# Side-chain replacements in a nanobody designed against a Phycicoccus DNA ligase

The target was an ATP-dependent DNA ligase from an unclassified Phycicoccus, possibly a single domain of the enzyme. The site combined a largely hydrophobic set of strands with adjoining polar and charged loops.

Target sequence: MSVEQGSGRPVFVLHEHDKPQHHFDLRLEEDGVLRSWAVPRGLPTSPAKDRLAVPVDDHALDHATYEDETKSIADAGWWELEDRNDRRTVFVLHGRRGARRYALVSTEQGALLHLLKDQPHT

Starting nanobody (VHH) sequence: QVQLVESGGGLVQAGGSLRLSCAASGSISDDSAMGWYRQAPGKQRELVAAIFSDIPPKYADSVKGRFTISRDNAKNTVYLQMNSLKPGDTAVYYCNLKYFDSISSPEYWGQGTQVTVSS

Predicted starting complex, target first:
């Protein structure tokens, strides 16, 4: 997995782990770090139901391949930004099972992670 | 529908402690946050603390190390333990419940409880 600036294919990883409780962490490479959110119930599977995403501390890029007894990689690949303002980020995850388009919509307590109806075609 | 009932506010000397409680009626989904906001006279309402099901709580910088949020799931009740109180903590404290399963999902607020910290 490349971590070099300007590759055009920044990495993402979805970690699954069981401490402190079972949950997921979504990590997106940006500006030389892994921007990270705790996503307790994982990524949304339907446009009709969002998931909580809570910003957490950035991680070093080499964490993108990290696993141990309590943490595994549930999905991985690359991501691309489609649109961003101060409250909303629209992006595509190119994971092990294909491409999916999402939005993060920020609020004061956390974000809504939303699966968009319009998905990328090839 | 969810109703939030706060209790535990009052008058306390600086350096003292109070414990706020917020009991929620009804069912609360896993993708939610409960917590406390406060509003002092002439100021905007600010987040004090938020608690989630499976990740560490979030705190405002001004209260870190002094306030602790906790939850009793059996009672559907959230607590705010406030220690080392300062006059600047004087405000109406509001319990809040926010769902994250849709942008259109309702957000619920309690009626507020007054906390007054005398010097």
């Amino acid at each position: 997995m490349s971590v070099e600036q300007g590759s055009g294919r920044p990495v993402f990883v979805l970690h699954e782990h069981d401490k402190p409780q079972h949950h997921f962490d979504l990590r997106l490479e940006e500006d030389g770090v892994l921007r990270s959110w705790a996503v307790p119930r994982g990524l949304p599977t339907s446009p009709a139901k969002d998931r909580l995403a809570v910003p957490v501390d950035d991680h070093a890029l080499d964490h993108a391949t990290y696993e141990d007894e309590t943490k595994s990689i549930a999905d991985a690949g690359w991501w691309e930004l489609e649109d961003r303002n101060d409250r909303r980020t629209v992006f595509v995850l190119h994971g092990r099972r294909g491409a999916r388009r999402y939005a993060l919509v920020s609020t004061e307590q956390g974000a809504l992670l939303h699966l968009l109806k319009d998905q990328p075609h090839t | 529908q969810v109703q939030l009932v706060e209790s535990g506010g009052g008058l306390v000397q600086a350096g003292g402690s109070l414990r706020l409680s917020c009991a929620a009626s009804g069912s609360i989904s896993d993708d939610s946050a409960m917590g406390w906001y406060r509003q002092a006279p002439g100021k905007q309402r600010e987040l004090v603390a938020a608690i989630f099901s499976d990740i560490p709580p979030k705190y405002a910088d001004s209260v870190k190390g002094r306030f602790t949020i906790s939850r009793d799931n059996a009672k559907n009740t959230v607590y705010l333990q406030m220690n080392s109180l300062k006059p600047g903590d004087t405000a109406v404290y509001y319990c809040n419940l926010k769902y994250f399963d849709s942008i259109s999902s309702p957000e619920y607020w309690g009626q507020g409880t007054q906390v007054t910290v005398s010097s």

Residues are numbered sequentially along each chain, without an antibody numbering scheme. All structures and effects on binding described here were computed, and none was measured.

On the target, the strands contributed Ala38, Leu52, Val54, Ala111 and Leu112, while the loops supplied Gln21, Arg41, Asp50 and Gln109. In the starting model, the nanobody's CDR1 lay near target Arg41, CDR2 near target Val54, and CDR3 extended from target Asp50 to Gln109. Each variant was built on the best design so far, the incumbent, and compared with it.

## S53Y/S102G

The S53Y/S102G variant was computed to be strongly unfavorable. In CDR2, Ser53 had grazed target Arg41, and the much larger tyrosine made only marginal contact with target Gln21 and Pro40. In CDR3, Gly102 remained as loosely associated with target Asp50 and Leu112 as the serine had been. Binder Ile55 gained contact with target Pro40, while binder Asp101 lost target Lys49. These modest shifts did not explain so large a penalty, and the starting design remained the incumbent.

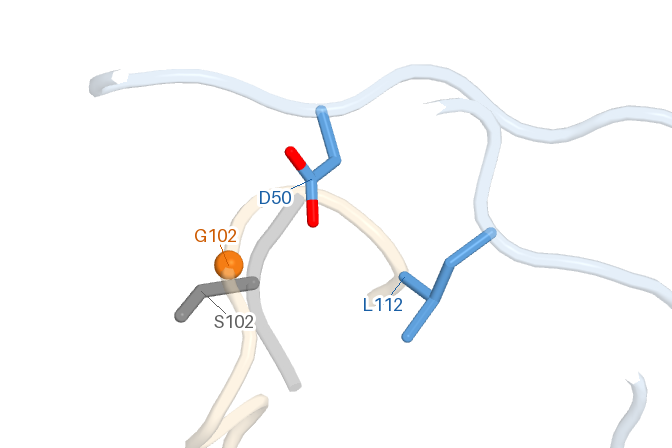
The S102G replacement near target Asp50 and Leu112, with the old side chain in gray, the new one in orange and target residues in blue. Throughout, dashed lines are the polar contacts of just the one model drawn; the text counts only contacts that most of the models share.

## D101Y

Computation found D101Y, in CDR3, unfavorable. Like the aspartate, Tyr101 rested against target Lys49 and formed a main-chain hydrogen bond with target Asp50, so the contacts offered no explanation. Removing a negative charge near the lysine may have been costly. Asp101 was retained.

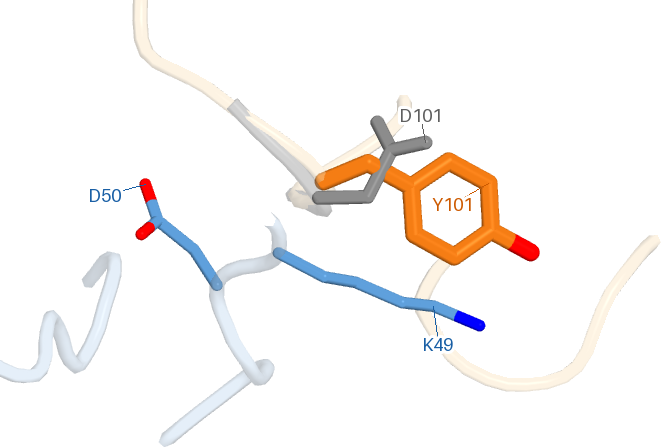
The D101Y replacement with target Lys49 and Asp50.

## D30P/D54A/K98Q/E107H

Together, D30P/D54A/K98Q/E107H were computed to be highly unfavorable. Asp30 in CDR1 and Asp54 in CDR2 had formed salt bridges with target Arg41. Pro30 made no persistent contact, and Ala54 kept only the contact with target Gln21. In CDR3, Gln98 scarcely reached target Thr107 and Gln109, against which the lysine had lain, and His107 lost the glutamate's faint contact with target Gln109. Hydrogen bonds gained elsewhere did not compensate. Leaving target Arg41 without its acidic partners was a plausible cost, but no replacement was isolated, and none was kept.

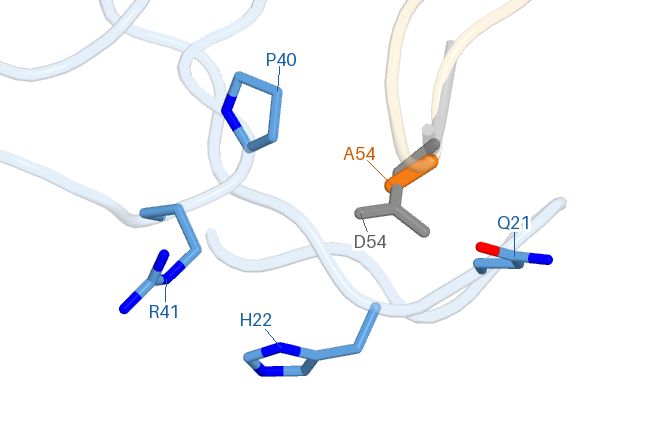
The D54A replacement among target Gln21, His22, Pro40 and Arg41.

## F52Y/I103Y

The F52Y/I103Y pair was computed to be favorable. In CDR2, Phe52 had lain against target Leu52 and Val54. The tyrosine kept the Val54 contact and added a hydrogen bond to the backbone of target Gln109, consistent with a ring that can cover a nonpolar surface while presenting a hydroxyl at its edge. In CDR3, Ile103 had contacted target Leu112, whereas Tyr103 reached target Val105. Binder Asp31 also gained a salt bridge with target Arg51. The benefit could not be divided between the tyrosines, and both entered the new incumbent.

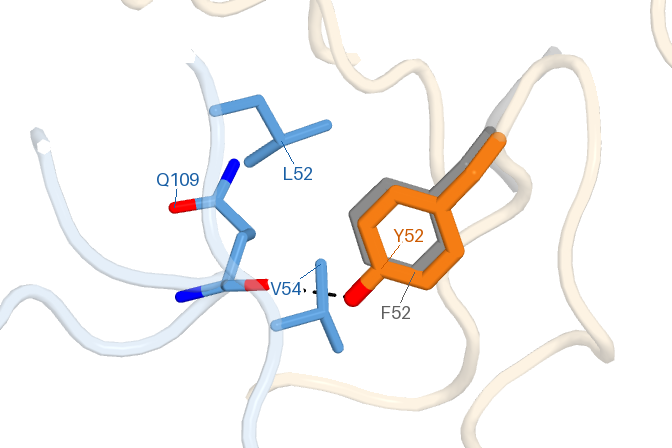
The F52Y replacement with target Leu52, Val54 and Gln109.

## F100M

On its own, F100M was computed to be strongly unfavorable. Phe100 in CDR3 had sat against target Leu52 and the stretch from Gln109 to Leu112. With methionine, the nanobody could not be placed reliably on the target. Because methionine is also hydrophobic, the result suggested that this patch needed the broad, rigid shape of the phenyl ring. Phe100 stayed.

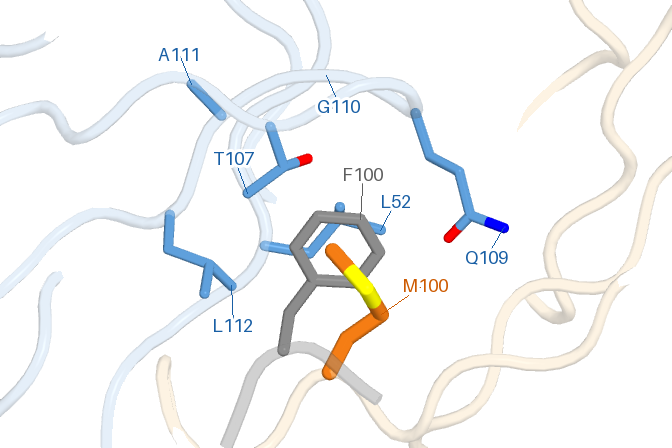
The F100M replacement with target Leu52, Thr107 and Gln109 through Leu112.

## D30N/D54E/F100Y/D101N

A strongly unfavorable effect was computed for D30N/D54E/F100Y/D101N. In the incumbent, binder Asp30 had paired with target Arg41, Asp54 had contacted target Gln21, Phe100 had covered the hydrophobic patch, and Asp101 had bonded through its main chain to target Asp50. The variant gave no dependable model of the complex. Neutralizing Asp30 or bringing a hydroxyl into the nonpolar patch might have contributed, but the causes could not be separated. The incumbent was unchanged.

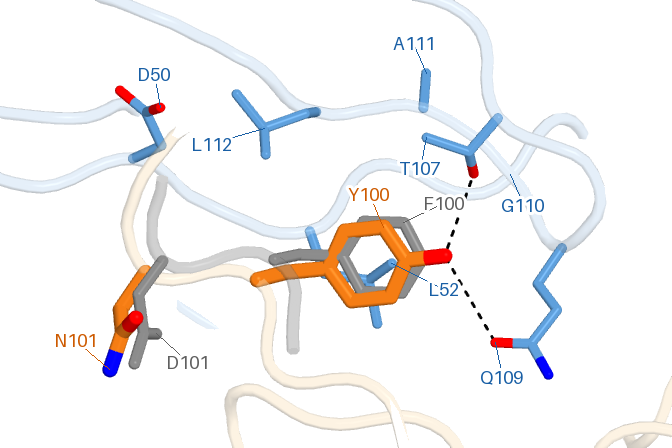
The F100Y and D101N replacements with target Asp50, Leu52, Thr107 and Gln109 through Leu112.

## A33G/K98T

The A33G/K98T combination was computed to be very unfavorable. Ala33 in CDR1 had brushed target Gln109, and Lys98 in CDR3 had extended along target Thr107 and Gln109. Both replacements shortened side chains facing this region, and the binding arrangement became uncertain. Threonine may have lacked the necessary reach, although added flexibility from glycine was another possibility. Neither was adopted.

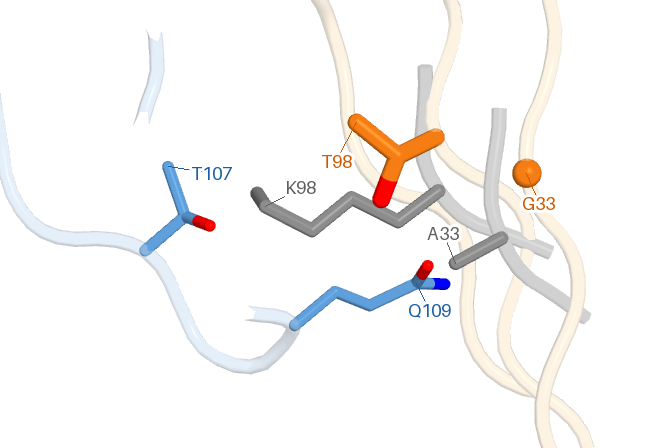
The K98T and A33G replacements with target Thr107 and Gln109.

## D31N

In CDR1, D31N was computed to be favorable. Asp31 had contacted target Arg41, Arg51 and Leu52, with a salt bridge to Arg51 and a hydrogen bond to the Leu52 backbone. Asn31 gave up the salt bridge but stayed against target Arg51 and bonded to the backbone of both target Asp50 and Leu52. Binder Ile55 also gained contact with target Pro40. An amide can donate as well as accept hydrogen bonds, which probably suited this exposed backbone better than a carboxylate did. The variant became the incumbent.

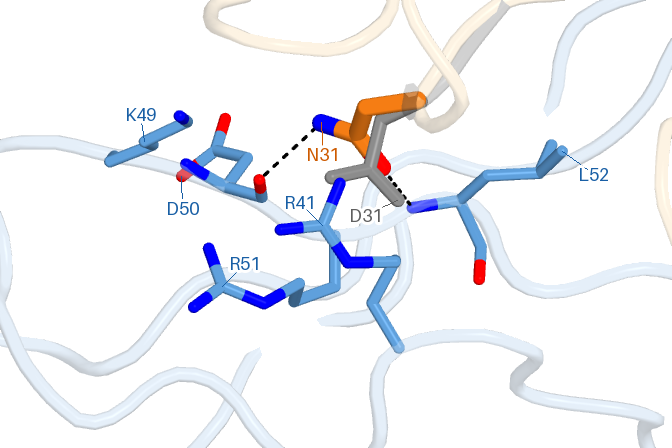
The D31N replacement with target Arg41 and Lys49 through Leu52.

## S29T/D54G/K98R/S102T

For S29T/D54G/K98R/S102T, the computed effect was favorable. Arg98 preserved the lysine's contacts with target Thr107 and Gln109 and added a hydrogen bond to Gln109, as its long side chain and guanidinium group would allow. The other replacements were peripheral. Thr29 in CDR1 came just within reach of target Arg41, Gly54 loosened the contact with target Gln21, and Thr102 added a faint contact with target Ala48.

Elsewhere, binder Asp30 met target Pro40, Phe100 gained a main-chain hydrogen bond with target Arg51, and Asp101 formed a salt bridge with target Arg41. Binder Tyr37, Leu47 and Phe100 lost their packing against target Gln109. No single replacement could be credited, and all four were carried into the new incumbent.

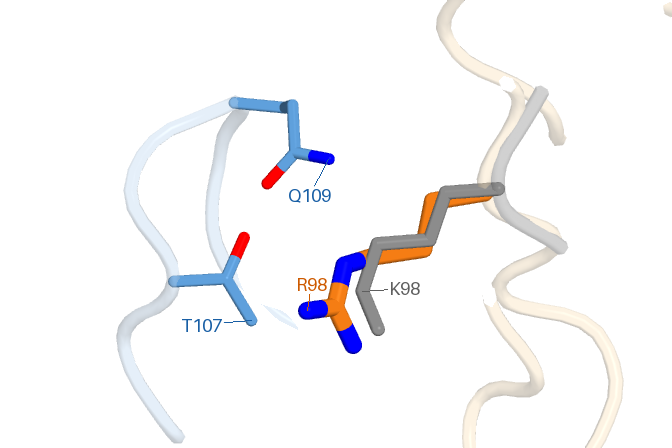
The K98R replacement with target Thr107 and Gln109.

## Y52R

The Y52R replacement was computed to be highly unfavorable. Binder Tyr52 had lain against target Val54 and Gln109 and bonded to the Gln109 backbone. With arginine, no trustworthy bound arrangement emerged. Arginine can donate hydrogen bonds, but a flexible, charged side chain was probably a poor substitute for an aromatic ring beside the target's valine. Tyr52 was kept.

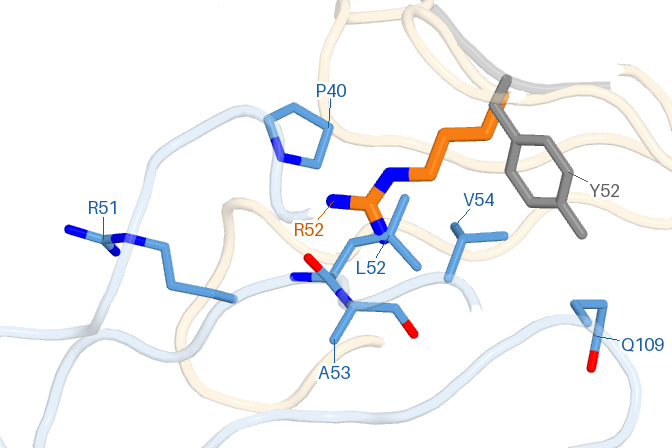
The Y52R replacement, laid onto the earlier design's pose, with target Pro40, Arg51 through Val54, and Gln109.

## G54S

The computed effect of G54S was essentially neutral. Serine made fuller contact with target Gln21 than glycine had, without a discernible benefit. This CDR2 position appeared to tolerate either small residue, and the incumbent kept Gly54.

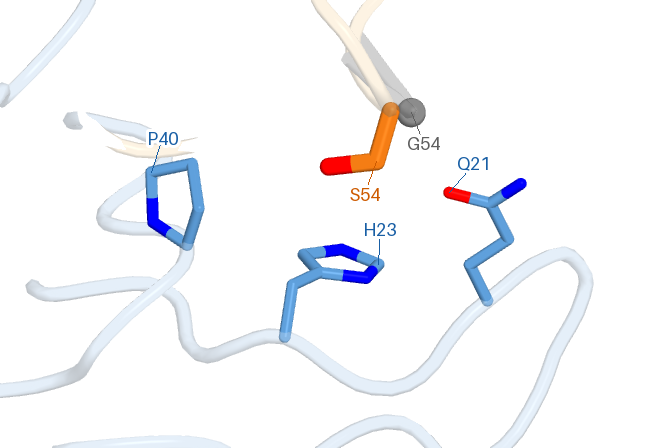
The G54S replacement with target Gln21, His23 and Pro40.

## I55V

Shortening a CDR2 side chain through I55V was computed to make little difference. Val55 preserved the isoleucine's contacts with target Ala38 and Val54 but no longer reached target Pro40, which binder Asp30 also lost. A branched hydrophobic residue of either size thus seemed sufficient. Ile55 remained in the incumbent.

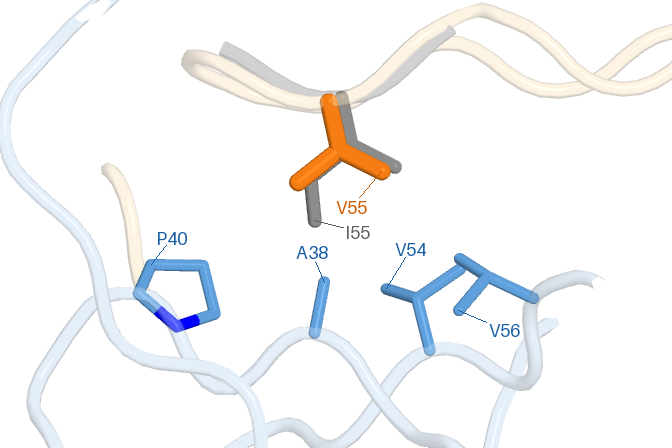
The I55V replacement with target Ala38, Pro40, Val54 and Val56.

## N96I/F100M/D101V/T102G

Within CDR3, N96I/F100M/D101V/T102G was computed to be strongly unfavorable. It removed the amide through which Asn96 bonded to target Gln109, the Phe100 ring, the Asp101 charge paired with target Arg41, and the Thr102 side chain near target Asp50. The complex could not be modelled with confidence. F100M alone had done the same to an earlier incumbent and may have been sufficient here. The variant was set aside.

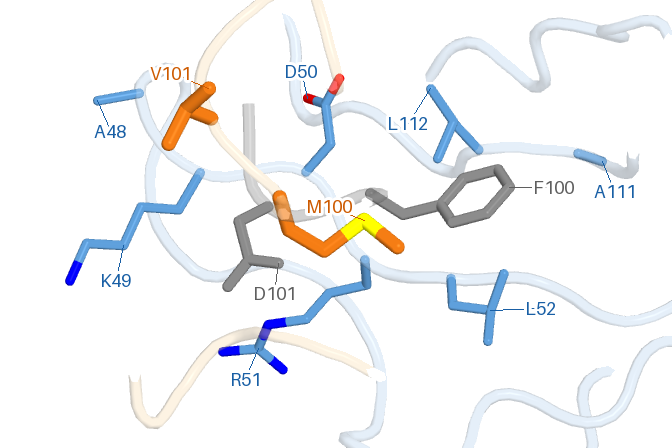
The F100M and D101V replacements with target Ala48 through Leu52, Ala111 and Leu112.

## S53F/R98N/F100V/E107I

Computation placed S53F/R98N/F100V/E107I far on the unfavorable side. Phe53 lost the serine's hydrogen bond to target Gln21 and only skimmed target Gln21 and Pro40. Val100 contacted target Asp50, Arg51 and Leu52, but lost the main-chain bond to Arg51 and left target Gly110, Ala111 and Leu112 uncontacted. Asn98 and Ile107 lacked their predecessors' hydrogen bonds to target Gln109, and framework Tyr37 lost its bond to the same residue. Both the hydrophobic patch and the polar network were therefore eroded, in unknown shares of the penalty. None of the replacements was retained.

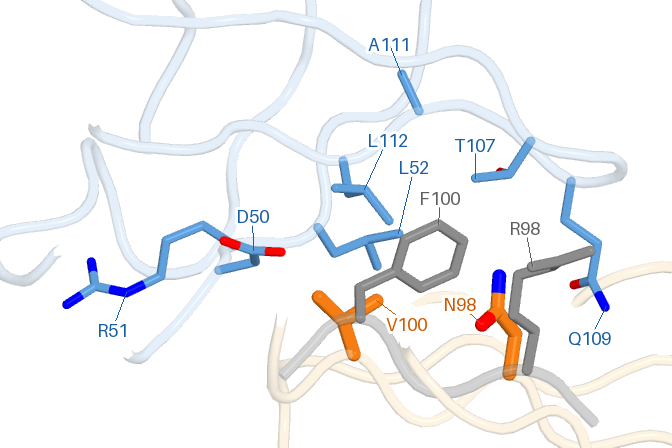
The F100V and R98N replacements with target Asp50, Arg51, Leu52, Thr107, Gln109, Ala111 and Leu112.

## Y52N

Introducing Y52N was computed to be strongly unfavorable. Asn52 contacted target Leu52 and Val54 but lost the tyrosine's packing and hydrogen bond at target Gln109. Binder Lys58 also lost its bond to the backbone of target Pro55. Since phenylalanine had supported binding in the starting model without that Gln109 bond, and arginine had fared poorly, the missing aromatic ring was the likelier common cause. The incumbent stood.

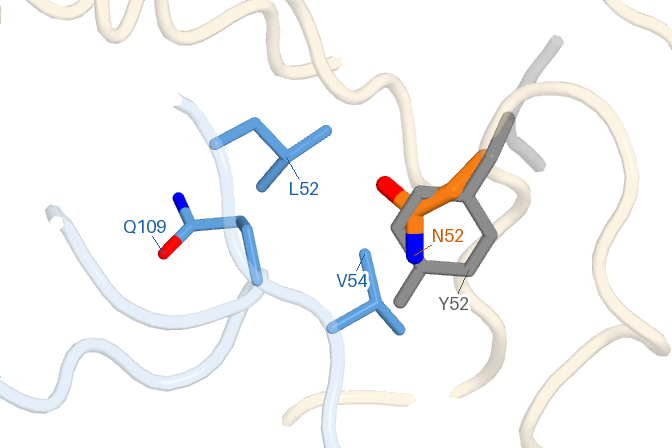
The Y52N replacement with target Leu52, Val54 and Gln109.

## The final design and what the target favored

The best design carried S29T/D31N/F52Y/D54G/K98R/S102T/I103Y. It was computed to be far more favorable than the starting nanobody, and its interface was predicted with confidence.

Final sequence: QVQLVESGGGLVQAGGSLRLSCAASGSITDNSAMGWYRQAPGKQRELVAAIYSGIPPKYADSVKGRFTISRDNAKNTVYLQMNSLKPGDTAVYYCNLRYFDTYSSPEYWGQGTQVTVSS

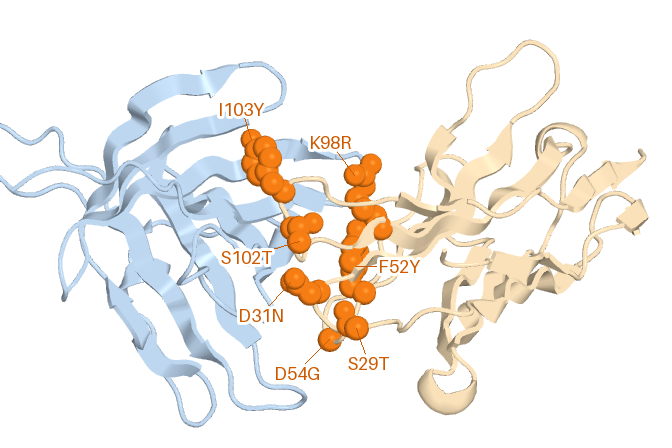
The whole final complex, with the target in pale blue, the binder in pale orange and side chains that differ from the start as orange spheres.

The predictions favored aromatic residues on the target's hydrophobic strands. Binder Phe100 covered target Leu52 and Gly110 through Leu112, and binder Tyr52 spanned target Val54 and Gln109. Binder Tyr103 lay against target Val105, Leu112 and His114, although its contribution was never isolated. Binder position 55 accepted isoleucine or valine, and position 54 accepted glycine or serine.

Around these contacts, the predictions favored specific polar partners. Binder Asn31 was preferred to aspartate against the backbone of target Asp50 and Leu52. Binder Asp30 and Asp101 paired with target Arg41, while binder Tyr37, Asn96, Arg98 and Glu107 hydrogen-bonded to target Gln109.

The clearest predicted liabilities, each tested alone, were methionine at binder position 100, arginine or asparagine at 52, and tyrosine at 101. Evidence from combined replacements argued more tentatively against tyrosine or valine at 100, shorter neutral residues at 98, bulky rings at 53, and loss of the negative charge at 30.